Interviewer: What is the target, and where does the binder sit on it?

Designer: It is a bacterial protein containing a thioesterase domain. The site combines an exposed strand edge with a neighbouring helical surface, and the 92-residue minibinder meets it with a strand and a helix.

Interviewer: The target sequence is: MNRRGVRGDDCVELDVRVRYAETDSMGVVYHANYLVWFEMGRSEYCRTRGFNYRDLEDAGYYLVVSEARCTYRKPARYDEVVQVRTFLHALRRRSLCFRYQVVRQGSRETLVEGETKHLCIDAAGRVKVIPDRYVAFLAQGLPIHDSHG

The starting binder is: ERREHREIRLRAGGEVELIMDIDFRRSGDRVRARVVFRDADGNVVARARAELRGGTFHLSIPEPDAAALRARYRHLQLRYIFELFAALQRAQ

Predicted complex (target, then binder):
């Protein structure tokens, strides 16, 4: 993990009880389903920082995924509670990167790790600078390495 | 090296909105995909590459200009990423 601009105390945690529909016939979570949990995690991250995606979109800005990575280490199973831990790994002028860790509640055993990179765009798909107010919301409590634009 | 082609149609409101034409190439424990995204009329709107190797999925949409995919089809974004990953796993 790049230590630039991310601290453990800036993690947003979301508890998820694994639902039957999220699992295969053996009760094991489908790997693609973690992408759904990542989306839930980053949405909650933004919300706890004082905005939701709707607010950004009403202002004409959209954060869209340009890259996604997901590494599966151990399975999660039906009716277990997992914790989706979401970190703002990098915050740049026109982009940002979230990292994710899915752990088993209680034991804190790491099950899955992930990363998504996002570009800020307008409704026409043109890449835009993230407005300063949203940068401020996202950066709350982070030591910002702003030597990079 | 094994090759496979698959078409995935993504729907919203009962209508096909986005089509994924996926060419898989499998070699050892690695599955690579070249994806062509098309609108309902068959016009190309973006291309992407993805890989599944050693339990790690990676998707990149760096080429061609993907502005249309990212703007017009942003409501399908989670869905096409999900479907692509699931398709890579199936091809593994």
């Amino acid at each position: 993990m790049n230590r630039r601009g991310v601290r453990g105390d800036d993690c947003v945690e979301l508890d998820v009880r694994v639902r039957y529909a999220e699992t295969d016939s053996m009760g094991v979570v489908y790997h693609a389903n973690y992408l759904v949990w990542f989306e839930m995690g980053r949405s909650e991250y933004c919300r706890t920082r004082g905005f939701n995606y709707r607010d950004l979109e009403d202002a004409g800005y959209y954060l869209v995924v340009s890259e996604a990575r997901c590494t599966y280490r151990k399975p999660a199973r039906y009716d277990e509670v997992v914790q989706v831990r979401t970190f703002l790994h990098a915050l740049r002028r026109r982009s940002l990167c979230f990292r994710y860790q899915v752990v088993r509640q209680g034991s804190r055993e790491t099950l899955v790790e992930g990363e998504t990179k996002h570009l800020c765009i307008d409704a026409a798909g043109r890449v835009k600078v993230i407005p300063d107010r949203y940068v401020a919301f996202l950066a709350q409590g982070l030591p910002i390495h702003d030597s990079h634009g | 090296e094994r090759r496979e082609h698959r078409e995935i149609r993504l729907r919203a409101g009962g209508e096909v909105e986005l089509i994924m034409d996926i060419d898989f190439r499998r070699s050892g424990d690695r599955v690579r995909a070249r994806v062509v995204f098309r609108d309902a009329d068959g016009n190309v709107v973006a291309r992407a590459r993805a890989e599944l190797r050693g339990g790690t999925f990676h998707l990149s949409i760096p080429e061609p200009d993907a502005a249309a995919l990212r703007a017009r089809y942003r409501h399908l974004q989670l869905r096409y990423i999900f479907e692509l990953f699931a398709a890579l796993q199936r091809a593994q």

What are the comparisons based on?

Designer: Every structure and effect here is computed, not measured. Each mutant carries a replacement in the binder and is compared with the incumbent, the best design so far.

Interviewer: What does p.Phe57Met do, in the binder's strand?

Designer: Predicted affinity falls steeply. Phe57 forms a backbone hydrogen bond with target Cys70, but with methionine the binder cannot be placed reliably. Methionine has the same backbone groups, so the aromatic ring may be what holds the strand in position. Phe57 stays.

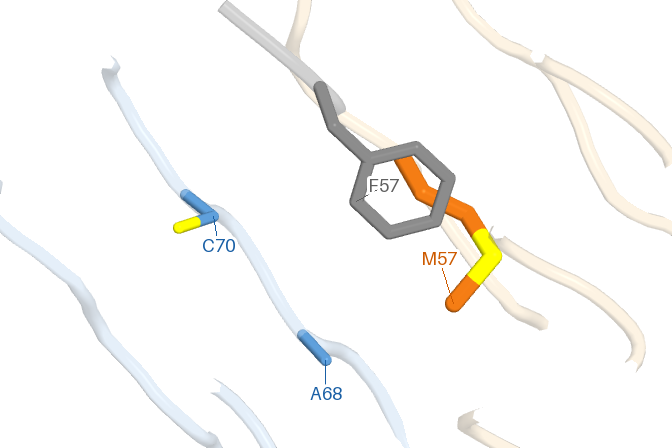
The p.Phe57Met replacement, with the old side chain in gray, the new one in orange, and target Ala68 and Cys70 in blue. Throughout, dashed lines are the polar contacts of just the one model drawn; the discussion ignores those that don't recur across predictions.

Interviewer: And p.Leu78Phe, in the helix?

Designer: That mutant ranks lower and is dropped. Leucine rests against target Leu35, Val36 and Glu39, while phenylalanine keeps the hydrophobic partners and loses Glu39. The larger, flatter ring probably fits this helical surface less well.

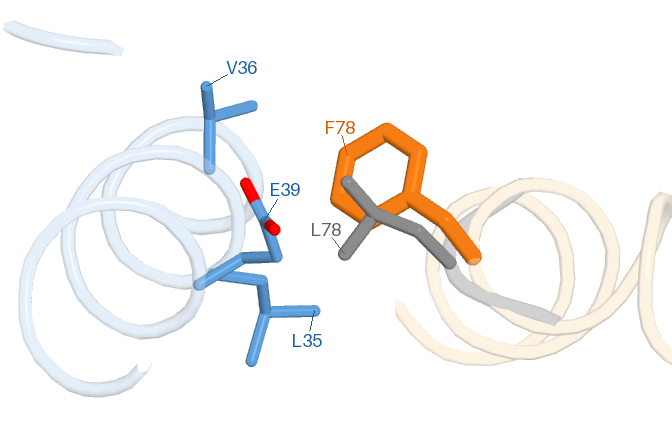
The p.Leu78Phe replacement beside target Leu35, Val36 and Glu39.

Interviewer: How does p.Leu59Lys fare, back in the strand?

Designer: It ranks far worse, so leucine remains. The backbone of Leu59 pairs with target Ala68, whereas the mutant has no dependable modelled position. One possible reason is that pairing the strands would shut lysine's charge away from water.

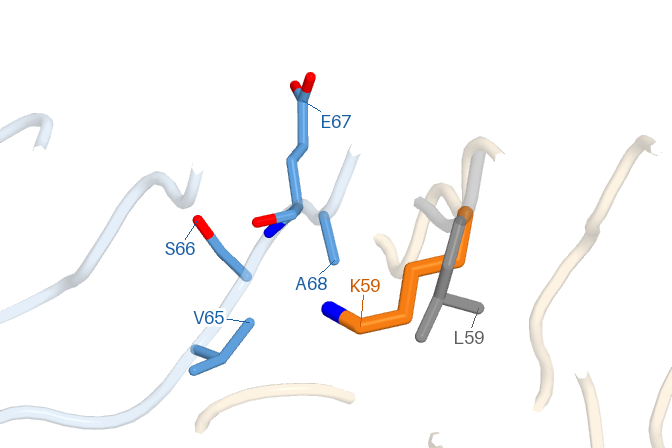
The p.Leu59Lys mutant laid onto the earlier design's pose, with target Val65, Ser66, Glu67 and Ala68.

Interviewer: What about p.Asp41Ala, in a loop?

Designer: Predicted affinity is essentially unchanged, and the incumbent stands. Neither aspartate nor alanine makes lasting contact with the target, so removing this charge presumably matters little to the interface.

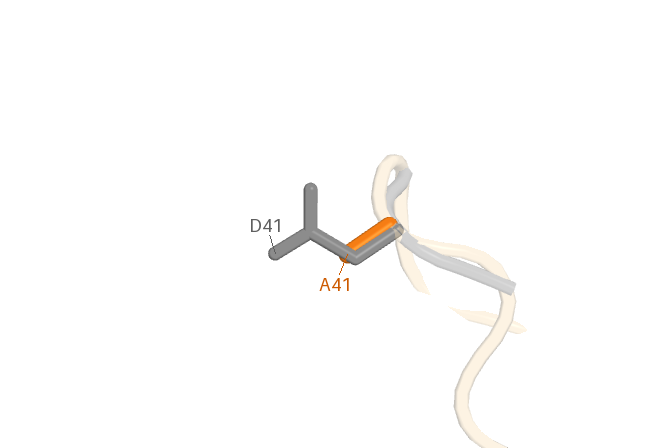
The p.Asp41Ala replacement, with no target residue near enough to draw.

Interviewer: What happens with p.Leu78Ala?

Designer: Predicted affinity falls, and Leu78 is kept. Alanine loses leucine's hold on target Leu35, Val36 and Glu39. Elsewhere, binder Arg74 loses its hydrogen bond to target Tyr62, although binder Arg70 gains a salt bridge to target Glu57 and contact with target Tyr62 and Ile121. With both a larger and a smaller side chain ranking lower, leucine seems well sized for this spot.

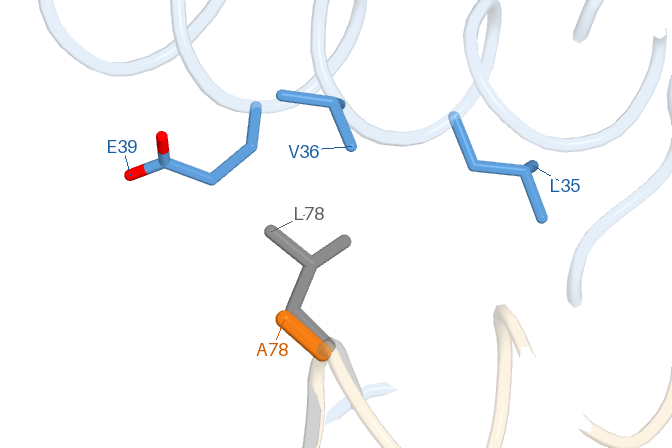
The p.Leu78Ala replacement facing target Leu35, Val36 and Glu39.

Interviewer: Where does p.Ser60Arg, in the strand, rank?

Designer: Higher, and it becomes the incumbent. Serine only grazes target Ser66 and Glu67, while arginine lies against Glu67. A long, positive side chain plausibly suits that acidic neighbour, though no salt bridge is modelled. Binder Ile61 also settles against target Ser66, and binder Ala66 against target Val64 and Ser66, which suggests a closer fit nearby.

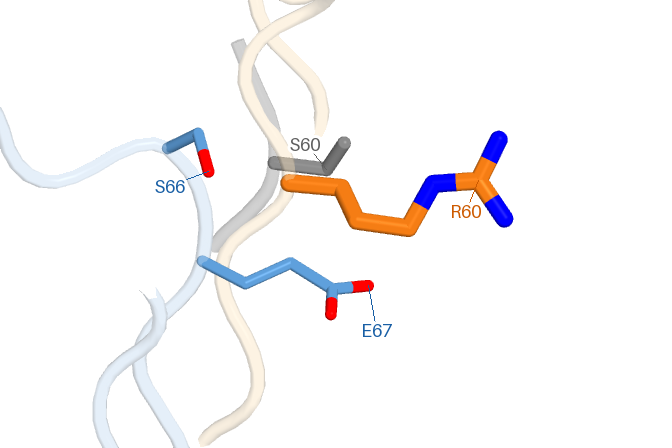
The p.Ser60Arg replacement with target Ser66 and Glu67.

Interviewer: On that background, what does p.Arg74Tyr do in the helix?

Designer: It ranks about level and is not carried forward. Arginine leans on target Tyr62. Tyrosine does too, and it also touches and hydrogen-bonds to target Glu57, while binder Thr56 loses contact with target Arg69. An added hydrogen bond need not bring a net gain, since polar groups give up water to form it.

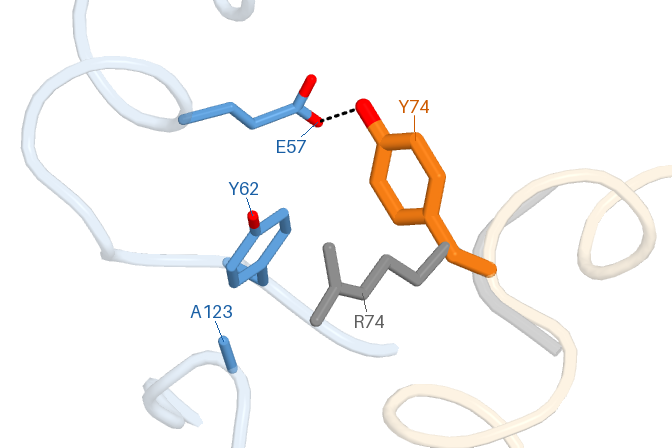
The p.Arg74Tyr replacement near target Glu57, Tyr62 and Ala123.

Interviewer: And p.Gln77Ile, a turn further along?

Designer: This one ranks worse, so glutamine stays. Gln77 lies against target Val64 and Val65 and hydrogen-bonds to the latter's backbone. Isoleucine's side chain cannot make that bond and keeps no steady contact. Binder Ala66 also parts from target Val64, and binder Leu78 from target Leu35 and Val36, so glutamine's polar tip may help anchor the helix.

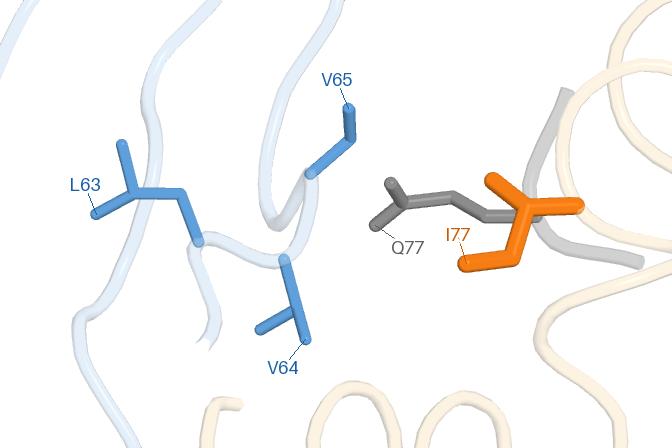
The p.Gln77Ile replacement alongside target Leu63, Val64 and Val65.

Interviewer: What comes of p.Phe85Ala, also in the helix?

Designer: Predicted affinity rises, and Ala85 joins Arg60 in the incumbent. Phenylalanine touches target His31, Ala32 and Leu35, but alanine reaches only Ala32. Target Leu35 now meets binder Phe57 and loses binder Leu78. My inference is that the bulky ring crowds the interface, and that removing it lets Phe57 settle against the target's helix.

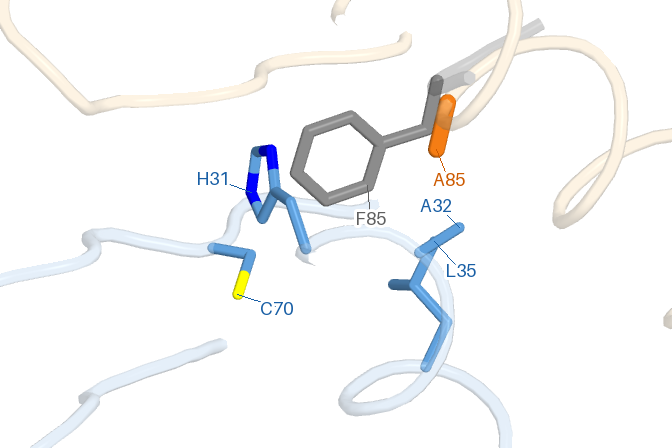
The p.Phe85Ala replacement with target His31, Ala32, Leu35 and Cys70.

Interviewer: How about p.Gly55Asn, in the loop before the strand?

Designer: The ranking hardly moves, and glycine is retained. Both residues bond backbone to backbone with target Tyr72. Asparagine also nestles against that tyrosine and adds a hydrogen bond to its backbone, without evident benefit. The shared backbone pairing may be what matters here.

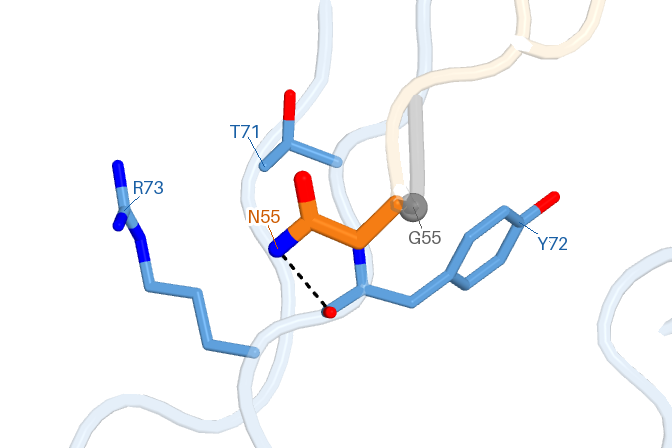
The p.Gly55Asn replacement next to target Thr71, Tyr72 and Arg73.

Interviewer: What is the effect of p.Arg70Gly, in the helix?

Designer: The mutant ranks better and takes over as incumbent. Arginine forms a salt bridge with target Glu57 and presses against target Tyr62, Val64 and Ile121, whereas glycine merely brushes Val64 and Ile121. Binder Ala66 also loses target Val64, and binder Ala67 loses target Ile121 and Gly125. These losses do not explain the gain, and glycine usually destabilizes helices. Relief of crowding is only a guess.

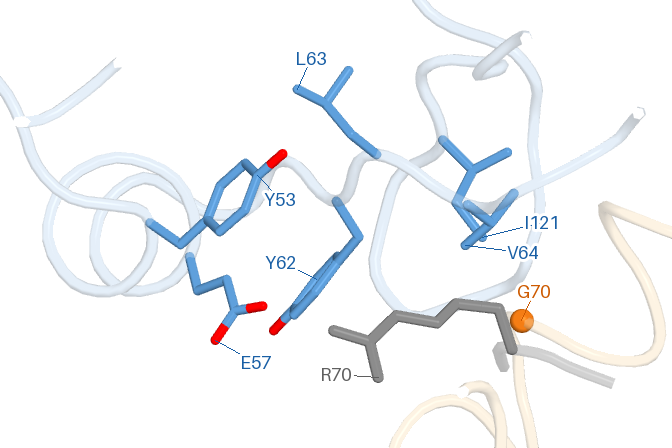
The p.Arg70Gly replacement among target Tyr53, Glu57, Tyr62, Leu63, Val64 and Ile121.

Interviewer: How does p.Gln77Glu compare?

Designer: Predicted affinity holds steady, so Gln77 remains. Glutamate preserves the contacts with target Val64 and Val65, including the hydrogen bond to the Val65 backbone. Set beside isoleucine, this suggests that reach and a hydrogen-bonding tip count for more than whether the side chain is neutral.

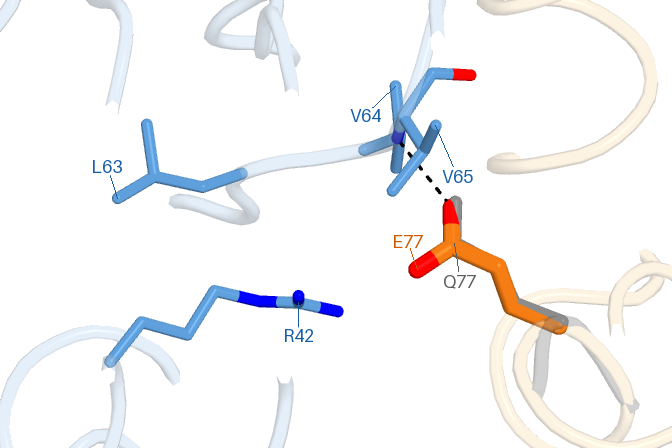
The p.Gln77Glu replacement with target Arg42, Leu63, Val64 and Val65.

Interviewer: And p.Arg74Thr?

Designer: It ranks much the same and is not adopted. Arginine's contact with target Tyr62 gives way to faint brushes with target Glu57, Tyr62 and Val64. Since neither tyrosine's added contacts nor threonine's thinner ones shift the ranking, this position appears permissive.

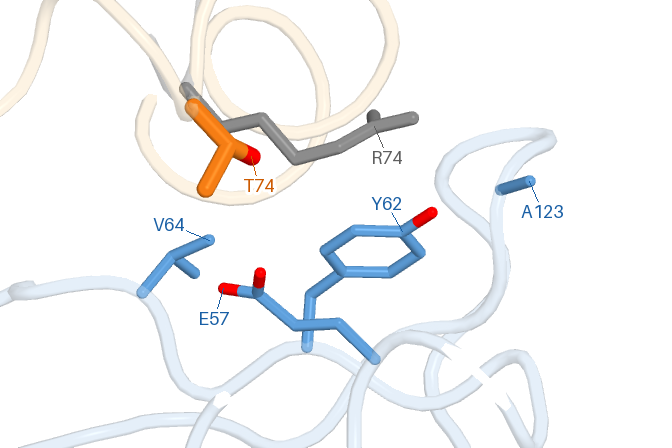
The p.Arg74Thr replacement near target Glu57, Tyr62, Val64 and Ala123.

Interviewer: What does p.Leu59Ala do in the strand?

Designer: There is no appreciable change in predicted affinity, and leucine stays. Alanine keeps the backbone bond to target Ala68. Binder Ala67 picks up target Gly125, and binder Gln89 shifts its hydrogen bond with target His31 to that residue's backbone. Leucine's bulk looks dispensable in this background, so lysine's problem is more likely its charge or length.

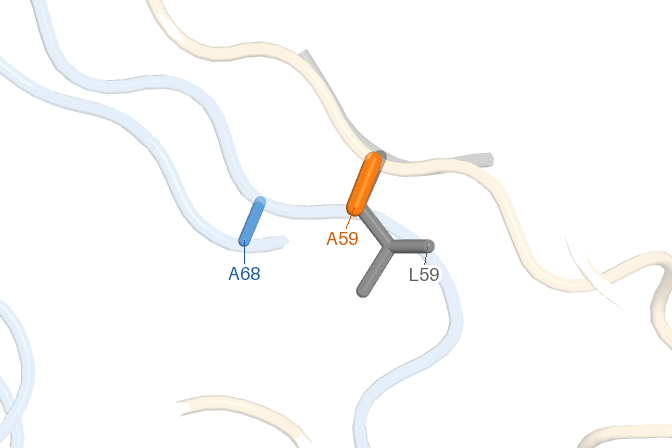
The p.Leu59Ala replacement opposite target Ala68.

Interviewer: How does p.Phe82Tyr fare, in the helix?

Designer: It roughly ties with the incumbent, which keeps phenylalanine. Both rings cover target Ala32 and Val36, though tyrosine lacks phenylalanine's contact with target Asn33. The hydroxyl seems tolerated while the ring still covers that hydrophobic patch.

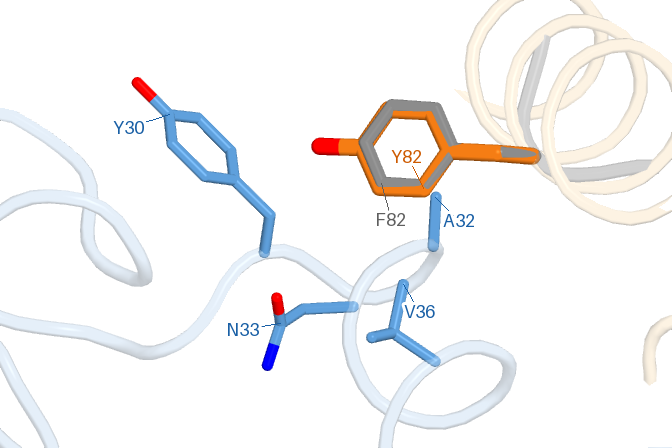
The p.Phe82Tyr replacement with target Tyr30, Ala32, Asn33 and Val36.

Interviewer: What about p.His58Asp, in the strand?

Designer: Predicted affinity stays about where it is, and histidine is kept. His58 hydrogen-bonds to target Glu67 and lies against both it and target Arg69. Aspartate instead forms a salt bridge with that arginine, while binder Arg60 loses contact with target Glu67. The gain and the losses may cancel, as an acid here faces neighbours of both charges.

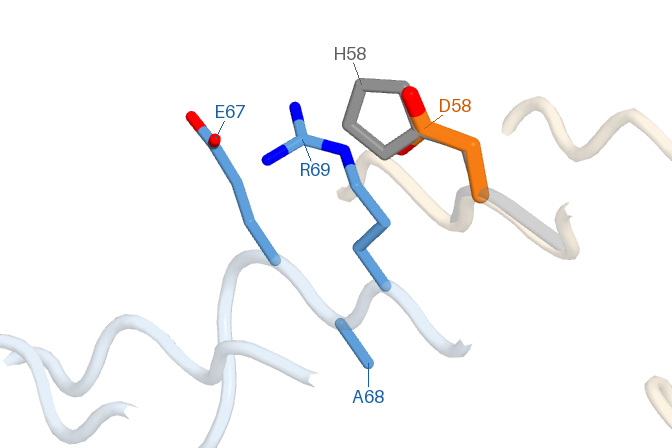
The p.His58Asp replacement across from target Glu67, Ala68 and Arg69.

Interviewer: And p.Glu63Arg, early in the helix?

Designer: It ranks on a par with the incumbent and is left out. Either side chain rests on target Leu119. Binder Ala71 gains contact with target Ala124, and binder Gln89 loses its hydrogen bond to target His31. The contact with leucine probably uses the hydrocarbon stem that both residues offer, whatever their charge.

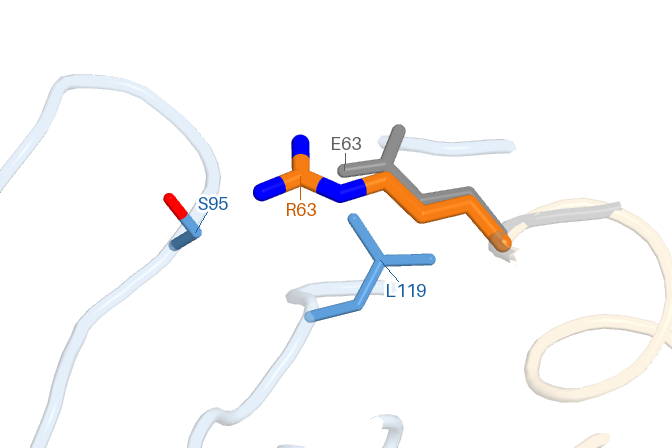
The p.Glu63Arg replacement beside target Ser95 and Leu119.

Interviewer: What happens with p.Ile81Val, in the same helix?

Designer: The rank is about the same, and isoleucine stays. Ile81 spans target Leu35 and Val65, while the shorter valine reaches only Leu35. A slightly smaller branched hydrophobe apparently suffices.

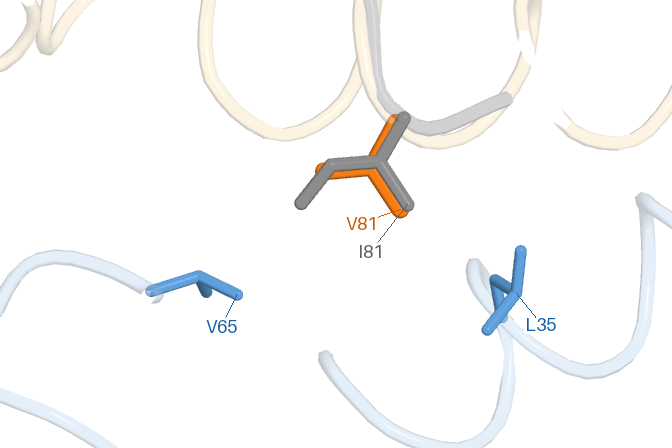
The p.Ile81Val replacement with target Leu35 and Val65.

Interviewer: Which design is best overall?

Designer: The one carrying p.Ser60Arg, p.Phe85Ala and p.Arg70Gly. It ranks far higher than the start, and its interface is predicted with confidence. Its sequence is: ERREHREIRLRAGGEVELIMDIDFRRSGDRVRARVVFRDADGNVVARARAELRGGTFHLRIPEPDAAALGARYRHLQLRYIFELAAALQRAQ

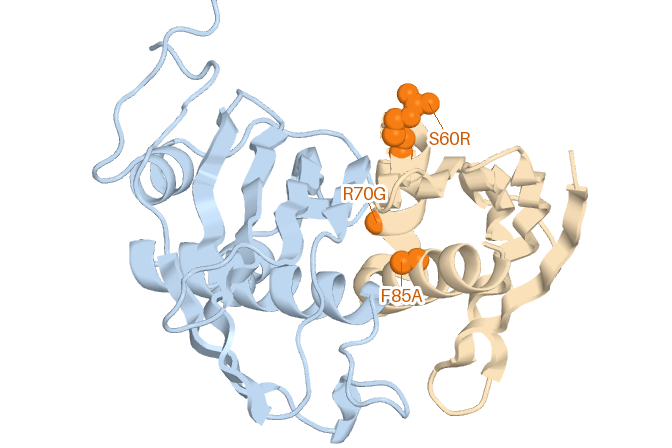
The whole final complex, with the target in pale blue, the binder in pale orange, and the side chains that differ from the start as orange spheres.

Interviewer: So what does this target want from a binder?

Designer: The predictions favor a strand along its exposed edge, with binder Gly55, Phe57, Leu59 and Ile61 pairing their backbones with target Tyr72, Cys70, Ala68 and Ser66. On that binder strand they prefer the aromatic phenylalanine at 57, a nonpolar leucine or alanine at 59, and arginine over serine at 60, beside target Glu67.

In the binder's helix, they favor glutamine or glutamate at 77 to bond with the backbone of target Val65. Leucine at 78, a branched hydrophobe at 81 and an aromatic ring at 82 cover the patch around target Ala32, Leu35 and Val36. Small residues do better at binder positions 70 and 85, even though they touch less of the target, while 41, 55, 58, 63 and 74 tolerate the replacements tried.

In the binder, the predictions argue most strongly against methionine at 57 and lysine at 59. They also disfavor isoleucine at 77, phenylalanine or alanine at 78, and the bulky starting residues at 70 and 85.